A lysine near the C-terminal end of the target lay at one side of the binding site, in reach of the antibody's VH loops, while the VL loops lay over a proline-containing loop and the start of the helix after it. The target was an HPr domain-containing protein from Paenibacillus, and the binder was an antibody Fv. Every structure and outcome described here was computed, and none was measured.

Target sequence: MKALKITMQTDGFPVLFAKQLSQAAAAYTSEIRIIWEERNIISDVKSILGLMALEVKKGTVLTLTFDGSDEEQAMELEKLFE

Starting design: VH: EVQLQQSGAELVRPGSSVKISCKGSGYDFTSSAINWVKQRPGQGLEWIGQILALIDRANYNGKFKGKATLTADKSSSTAYMQLSSLTSEDSAVYFCASGLDFLQLEFFFWGQGTSVTVSS VL: DIVLTQSPASLTVSLGQRATISCRASESLYFGGNNYLHWYQQKPGQPPKLLIYRASNLASGIPARFSGSGSRTDFTLTINPVEADDVATYYCQQSYDYPFTFGGGTKLEIK

Structure prediction before any mutation:
Amino acid sequence: MKALKITMQTDGFPVLFAKQLSQAAAAYTSEIRIIWEERNIISDVKSILGLMALEVKKGTVLTLTFDGSDEEQAMELEKLFE
Amino acid sequence: EVQLQQSGAELVRPGSSVKISCKGSGYDFTSSAINWVKQRPGQGLEWIGQILALIDRANYNGKFKGKATLTADKSSSTAYMQLSSLTSEDSAVYFCASGLDFLQLEFFFWGQGTSVTVSS
Amino acid sequence: DIVLTQSPASLTVSLGQRATISCRASESLYFGGNNYLHWYQQKPGQPPKLLIYRASNLASGIPARFSGSGSRTDFTLTINPVEADDVATYYCQQSYDYPFTFGGGTKLEIK
């Protein structure tokens, strides 16, 4: 399992971004989770609804986790948050 | 300096196919999506779709499904659009356009445009 | 699909005057503190050029006489004062949801 931190550049996940991110994540077989550690909330990055339910603010730091055979490649998804 | 350089003008026959290229330079090609926009002579702008070069996945305007195929080559920083089964309605200038990242979905950078003329 | 309706279709103003262009969206473009509505200028034979992004932010290298306002469904591009170099067609575009769509355009002329 691999993990990295990202910082939100928007309040929440806009519809378009949730669609882009979930589509990109679906290209990998790994389980991909996003964790809001302060609130103890875990969402599946491949779930549009799971992403949009996160009511984070711009500047919130979240943890991405990648667990599977292609977990190293899936870490490229960090670019979508930059 | 960010640049999007498109391939040259095309004069093609009805029923054929054409493939247009868009080469990005001056930025990380995988940090944003490449969008394609159609403009017929004297007409407005239509969004065809976008390619996410990071994962080689495209999103299409339903109007252009079956007409346009979007691909990307990360190693050459080049996006491609293939137009198939060409008709006179496909005669237009085609632009590629991009932003700096995936989150701010405005088009800061545009290619110079590629003119496609379908002549019978 | 989100429809963007621009008005007027064409506009003639005198040099030094104020030009106002409207864009109305068929649904709200607002999310998380941002309106996903952008304005472009296009001159014949050239690609579009970004003027205003996310309703009200001036793009780099664009003169301050261009400004954007509005929220949710109603947006305005203002050019004040209008200069000779502003003769062009102006388009609004939304990136709120797929497919991205453009307004029909507004042609600005100077009398």

Residues are numbered sequentially along each chain, not by an antibody scheme. Binder residues carry the label VH or VL, and unlabelled residues belong to the target.

## Variant 1: CDR-L1 and CDR-L3

In the variant with VL G32N, D97N and Y98R, the predicted interaction with the target was greatly weakened. No reliable bound structure emerged. VL Asp97 had formed a salt bridge with Lys19, VL Tyr98 had packed against Leu16 and Lys19, and VL Gly32 had grazed Asp11. Removing an acid and adding an arginine beside a lysine plausibly turned attraction into repulsion.

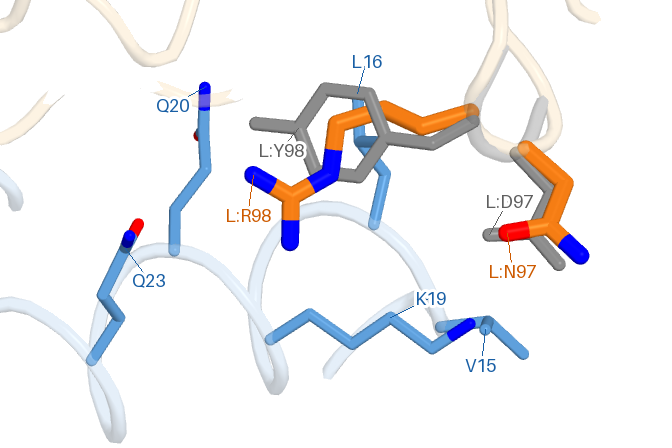
VL Y98R and D97N overlaid on the earlier pose near Val15, Leu16, Lys19, Gln20 and Gln23, with old side chains gray, new ones orange and target residues blue. Here and below, any dashes link polar atoms that lie close in one sampled model; the text counts only contacts that most of the models share.

## Variant 2: CDR-H2 and CDR-L3

With VH I55F plus VL Y96V and Y98D, modelled binding got much worse. VH Ile55 had rested on Ala24 and Tyr28, and VL Tyr96 had brushed Val15 and Leu16. The new complex was too uncertain to interpret, but aspartate would be a poor replacement for the VL Tyr98 ring against Leu16.

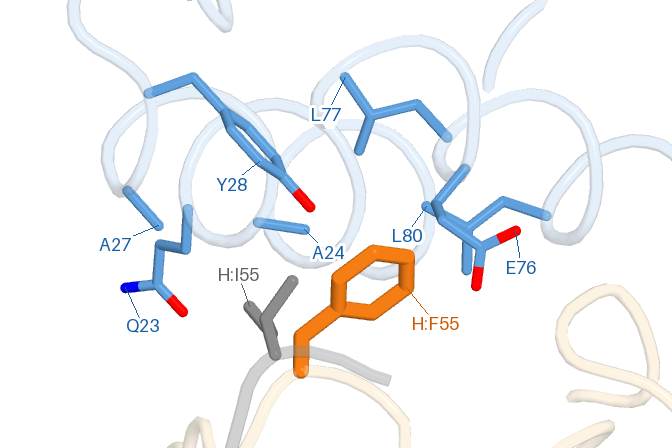
VH I55F with Gln23, Ala24, Ala27, Tyr28, Glu76, Leu77 and Leu80.

## Variant 3: CDR-H3 and CDR-L3

VH F102E and VL D97N yielded a far looser predicted binder, with no dependable pose. VH Phe102 had lain against Lys79 and Leu80. Glutamate would bring charge to that leucine, close to the acidic Glu82, while VL Asn97 gave up the salt bridge to Lys19. Either could have been costly.

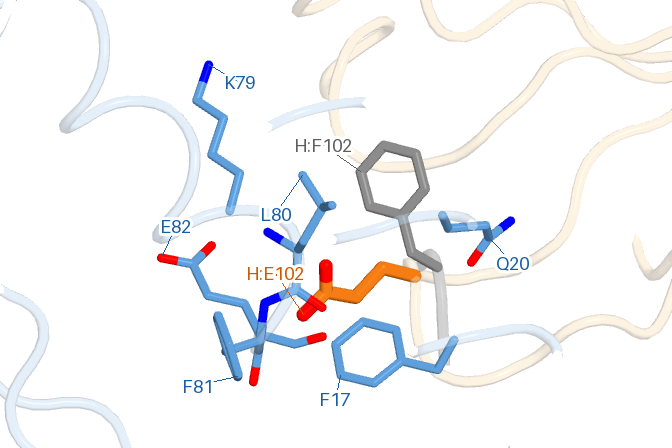
VH F102E overlaid on the earlier pose near Phe17, Gln20, Lys79, Leu80, Phe81 and Glu82.

## Variant 4: CDR-H3, CDR-L1 and CDR-L3

VH F102G with VL F31E and Y96K was expected to weaken binding greatly. Its placement was unresolved. Three aromatic rings went at once, including VL Phe31, which had covered Gly12, Phe13 and Pro14. The two new charges faced largely nonpolar surface, though no single mutation could be blamed.

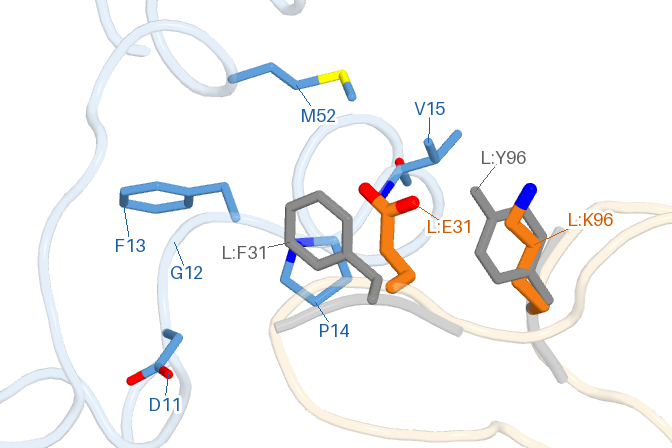
VL F31E and Y96K overlaid on the earlier pose near Asp11 through Val15 and Met52.

## Variant 5: CDR-H1 and CDR-H2

Predicted binding by the VH D28W and R57Y variant trailed far behind that of the best design so far, still the starting Fv. VH Asp28 had formed a salt bridge with Lys79, whereas VH Arg57 had only skimmed Gln23 and Ala27. No convincing complex formed, and the lost charge pair was a plausible cause.

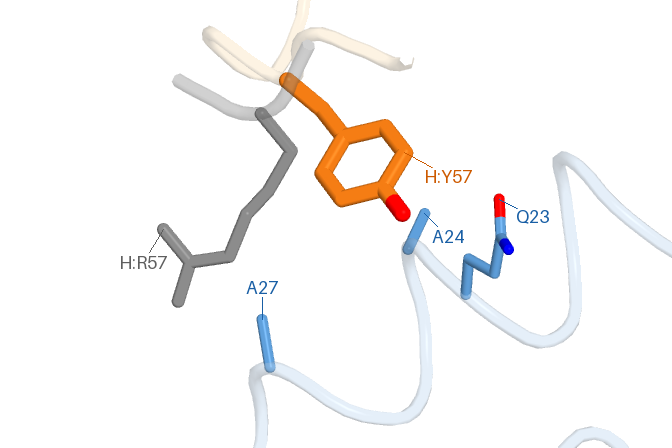
VH R57Y with Gln23, Ala24 and Ala27.

## Variant 6: CDR-L1 and CDR-L3

In the VL G32D, N34D and D97N variant, the computed interaction was much weaker, and the pose was uncertain. VL Gly32 had been near Asp11, and VL Asn34 had made no lasting contact. Two added acids may have repelled Asp11, and the salt bridge to Lys19 was again forfeited.

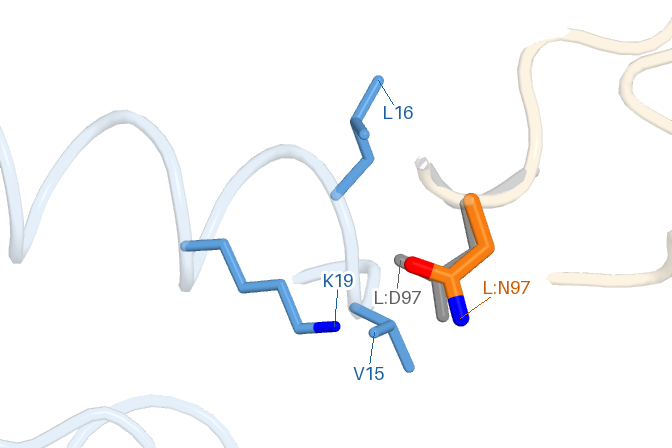
VL D97N overlaid on the earlier pose near Val15, Leu16 and Lys19.

## Variant 7: CDR-H3 and CDR-L3

With VH F102W and VL Y96W, predicted binding fell sharply. Both positions stayed aromatic, yet no trustworthy pose remained. The larger rings may not have fitted against Lys79 and Leu80 or beside Val15 and Leu16, but no new contacts were available to confirm this.

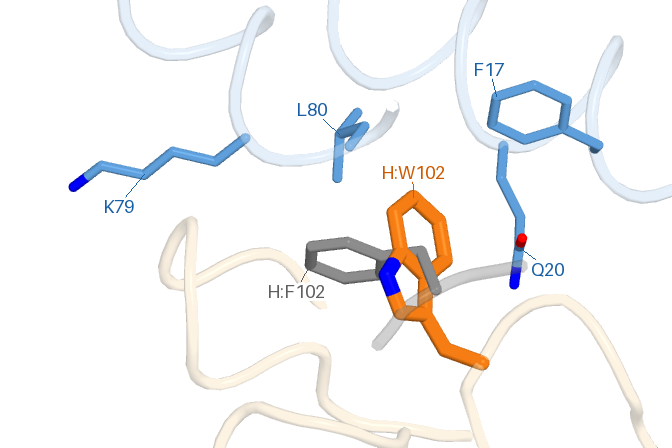
VH F102W with Phe17, Gln20, Lys79 and Leu80.

## Variant 8: CDR-H3 and CDR-L3

VH L103I and VL F100H yielded a tighter predicted binder, and both were carried forward. VH Ile103 kept the leucine's contacts with Gln9 and Phe17 and also reached Phe81, suggesting that its branching suited this mostly aromatic patch. VL His100 only brushed Leu16, against which the phenylalanine had packed. Elsewhere, VH Arg57 settled on Ala27 and VH Ile55 left Tyr28. Neither mutation was tested alone.

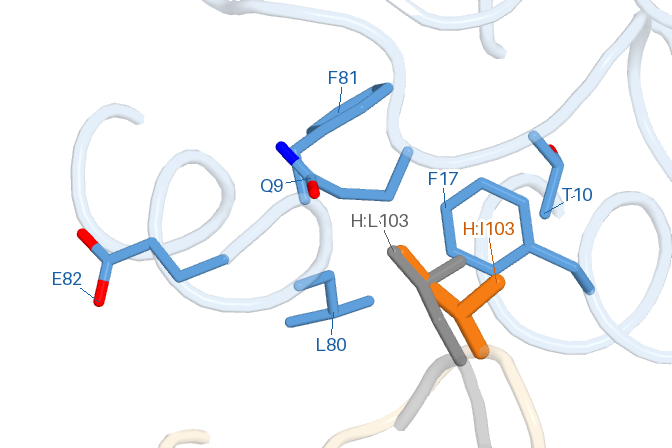
VH L103I with Gln9, Thr10, Phe17, Leu80, Phe81 and Glu82.

## Variant 9: CDR-H3

VH F102T and L105I were expected to weaken binding relative to variant 8. VH Phe102 had packed against Gln20, Lys79 and Leu80, and its backbone had hydrogen-bonded to Gln20. Threonine lost that bond and the Lys79 contact, but bonded to the Leu80 backbone. VH Ile105 stayed on Leu16. Neighbouring contacts shifted in both directions, leaving no clear explanation for the decline.

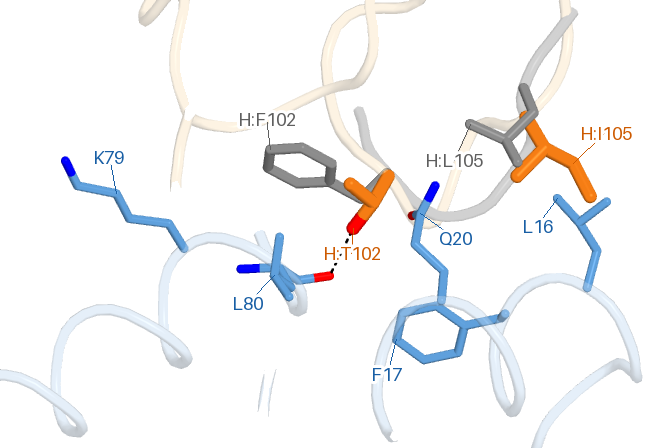
VH F102T and L105I with Leu16, Phe17, Gln20, Lys79 and Leu80.

## Variant 10: CDR-H2

Modelled binding by the VH Q50L and L52M variant trailed that of the best design so far. VH Gln50 had hydrogen-bonded to Gln20, which a leucine side chain cannot do, and VH Met52 packed against Leu80 where its predecessor had met Gln20. A new bond from VH Arg57 to the Gln23 backbone apparently did not compensate.

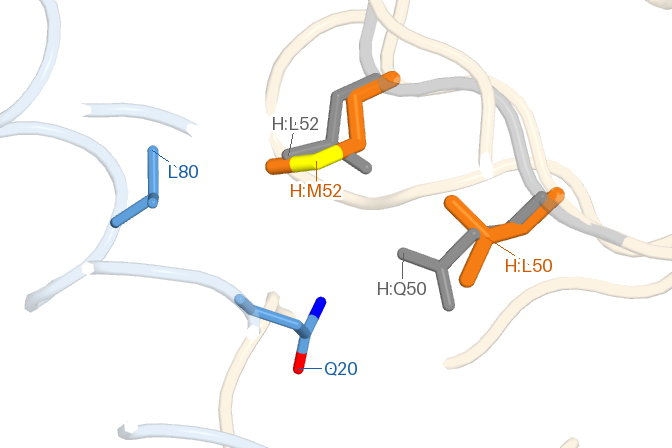
VH L52M and Q50L with Gln20 and Leu80.

## Variant 11: CDR-H1, CDR-H2 and CDR-L1

In the variant with VH T30N, VH N59G and VL Y36V, the predicted interaction was greatly weakened. VH Thr30 had hydrogen-bonded to Lys79, VH Asn59 had done so to Gln23, and VL Tyr36 had rested on Pro14. Disturbing three separate attachment points may explain why no credible pose survived.

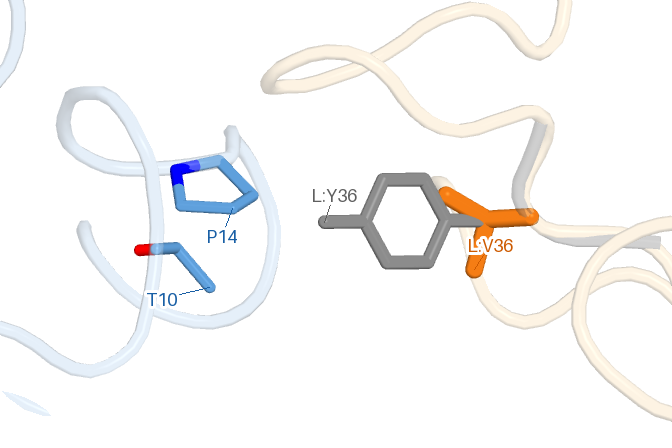
VL Y36V overlaid on the earlier pose near Thr10 and Pro14.

## Variant 12: CDR-H3 and CDR-L1

With VH F102P, VH I103N and VL F31E, computed binding got far worse, and the complex was poorly defined. Asparagine would put an amide where VH Ile103 had met Phe17 and Phe81, and glutamate would put a charge where VL Phe31 had covered Pro14. Proline may also have distorted the backbone that bonded to Gln20.

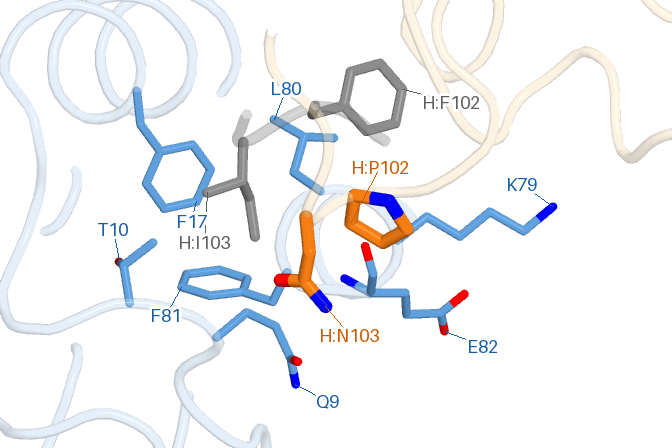
VH I103N and F102P overlaid on the earlier pose near Gln9, Thr10, Phe17 and Lys79 through Glu82.

## Variant 13: CDR-L1

VL F31I and G32F yielded a tighter predicted binder than variant 8, and both were kept. The aromatic ring in effect moved one position along the loop. VL Ile31 held Pro14 but released Gly12 and Phe13, while VL Phe32 packed against Asp11, Gly12 and Glu55, where glycine had merely grazed Asp11. VH Ile103 also gained Thr10. The pair probably covered the target's loops more broadly.

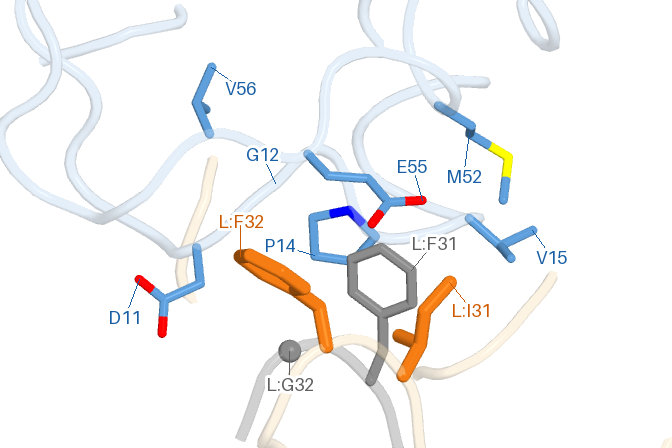
VL F31I and G32F with Asp11, Gly12, Pro14, Val15, Met52, Glu55 and Val56.

## Variant 14: CDR-H2 and CDR-H3

VH R57I, L100G and F102G were expected to strengthen binding greatly over variant 13, and all three were carried forward. VH Ile57 packed against Gln23, whereas the arginine had rested on Ala27. VH position 100 had no lasting contact before or after. VH Gly102 lost the backbone bond to Gln20 and only skimmed Lys79, Leu80 and Glu82.

VH Asp28 and Ser31 gained packing against Lys79, although VH Asp28 also neared the like-charged Glu82. VH Leu52 left Gln20, VH Leu54 left Lys79 and VH Ile103 left Gln9. These exchanges did not account for so large a gain; the glycines may have let CDR-H3 settle differently. F102G had also appeared in variant 4, so its value could not be judged apart from its companions.

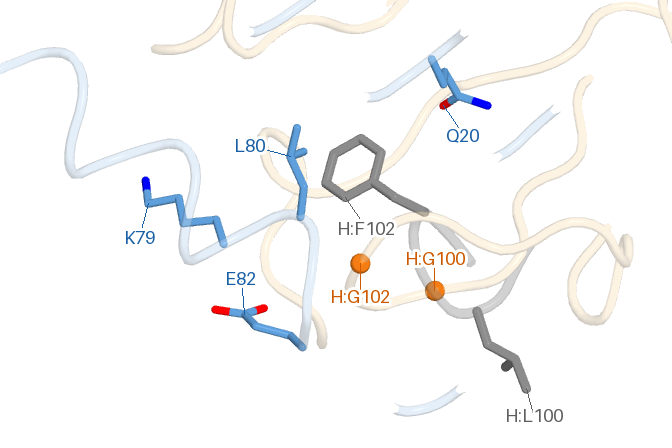
VH F102G and L100G with Gln20, Lys79, Leu80 and Glu82.

## Variant 15: CDR-L1 and CDR-L3

Predicted binding by the VL Y36L and Y96H variant fell far short of the best design so far. VL Tyr36 had lain on Pro14, and VL Tyr96 by now packed against Val15. The pose became unreliable, perhaps because the smaller replacements no longer covered these neighbouring nonpolar residues.

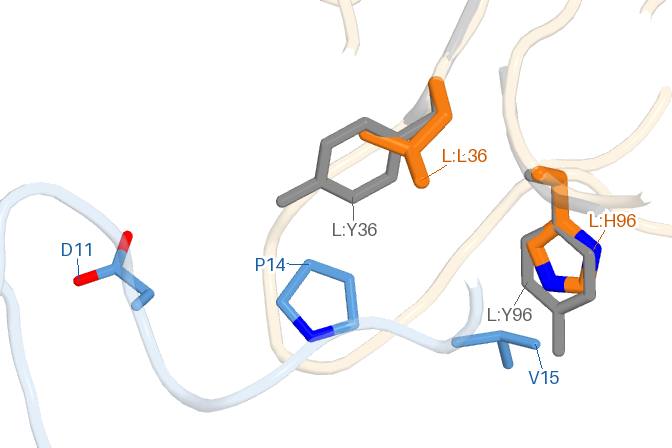
VL Y96H and Y36L overlaid on the earlier pose near Asp11, Pro14 and Val15.

## Variant 16: CDR-L1 and CDR-L3

In the VL F32N and Y98R variant, the modelled interaction was much weaker, with no settled pose. VL Phe32 had come to span Gly12, Phe13, Pro14, Met52 and Glu55, a surface too broad for asparagine. Arginine again replaced the ring on Leu16 with a positive charge near Lys19, so both mutations were suspect.

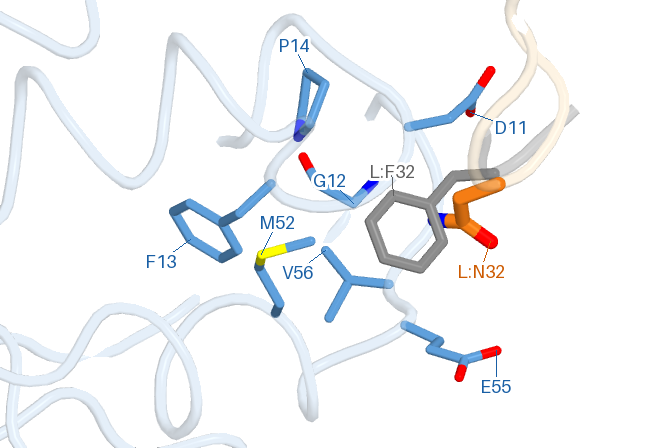
VL F32N overlaid on the earlier pose near Asp11 through Pro14, Met52, Glu55 and Val56.

## Variant 17: CDR-L1 and CDR-L3

With VL Y36F and Y98D, predicted binding got much worse. The Fv adopted a different pose, in which VL Phe36 met Val15 instead of Pro14. VL Asp98 hydrogen-bonded to Gln23, abandoning the tyrosine's contacts with Leu16 and Lys19. An acid near Lys19 was apparently no substitute for a ring, although the missing hydroxyl at VL position 36 may also have mattered.

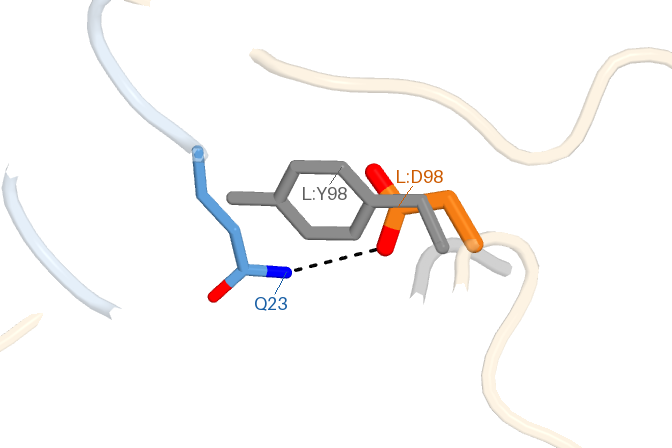
VL Y98D with Gln23, the old binder being laid onto the new pose.

## Variant 18: CDR-H1 and CDR-L1

VH A33V and VL Y36L yielded a far looser predicted binder that could not be placed with confidence. VH Ala33 had only just reached Gln20, so valine may have crowded it. Leucine again removed the aromatic face from Pro14.

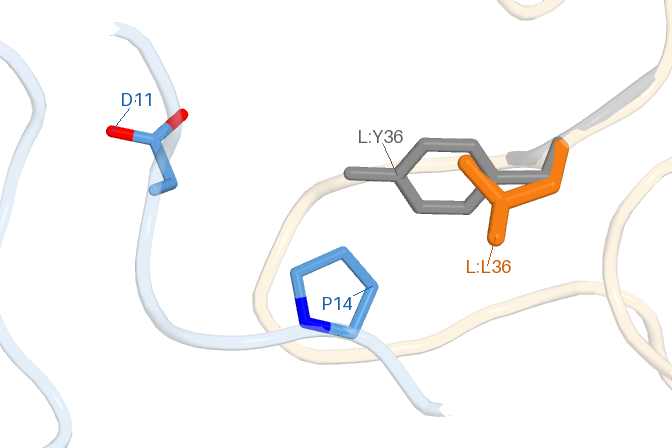
VL Y36L overlaid on the earlier pose near Asp11 and Pro14.

## The resulting design

Variant 14 was the best overall, with a confidently modelled interface and far better predicted binding than the start. It carried VH R57I, L100G, F102G and L103I, together with VL F31I, G32F and F100H.

Final design: VH: EVQLQQSGAELVRPGSSVKISCKGSGYDFTSSAINWVKQRPGQGLEWIGQILALIDIANYNGKFKGKATLTADKSSSTAYMQLSSLTSEDSAVYFCASGGDGIQLEFFFWGQGTSVTVSS VL: DIVLTQSPASLTVSLGQRATISCRASESLYIFGNNYLHWYQQKPGQPPKLLIYRASNLASGIPARFSGSGSRTDFTLTINPVEADDVATYYCQQSYDYPHTFGGGTKLEIK

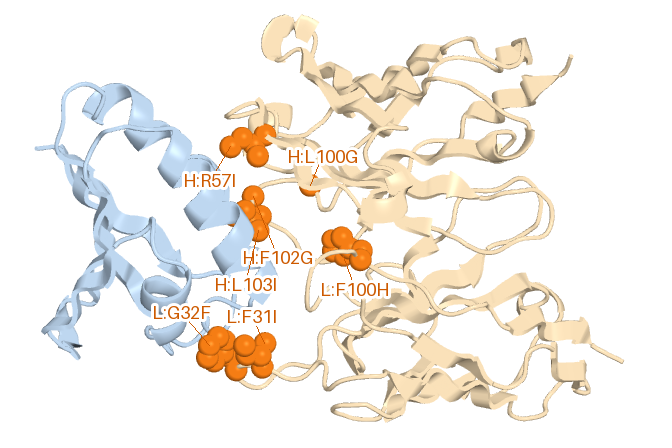
The whole final complex, with the target pale blue, the binder pale orange and side chains that differ from the start shown as orange spheres.

## What the target wanted

The predictions favored a nonpolar centre with polar partners around it, though mutations always came in groups and the preferences at single positions remain inferences. In the final model, VH Ile103 packed against Phe17, Gln20, Leu21 and Leu80 and shared a backbone hydrogen bond with Leu80. Aliphatic VH Leu52, Leu54, Ile55 and Ile57 covered the adjoining helical surface, and VH Leu105 met Pro14 and Leu16. Glycines at VH positions 100 and 102 suited this arrangement.

On the VL side, the predictions favored Ile31 and aromatic rings: VL Phe32 over the Gly12 to Pro14 loop and Met52, VL Tyr36 on Pro14, VL Tyr96 on Val15, and VL Tyr98 on Leu16 and Lys19. Each lysine had an acidic partner, VH Asp28 for Lys79 and VL Asp97 for Lys19. Small polar side chains supplied hydrogen bonds, from VH Thr30 to Lys79, VH Asn59 to Gln23 and VL Asn34 to Asp11.

The predictions disfavored every variant that removed either salt bridge, replaced any of those three VL tyrosines, or introduced a charge against the nonpolar patches. Further acids near Asp11 or Glu82 also looked risky, and VH Asp28 and Asp101 already sat close to Glu82.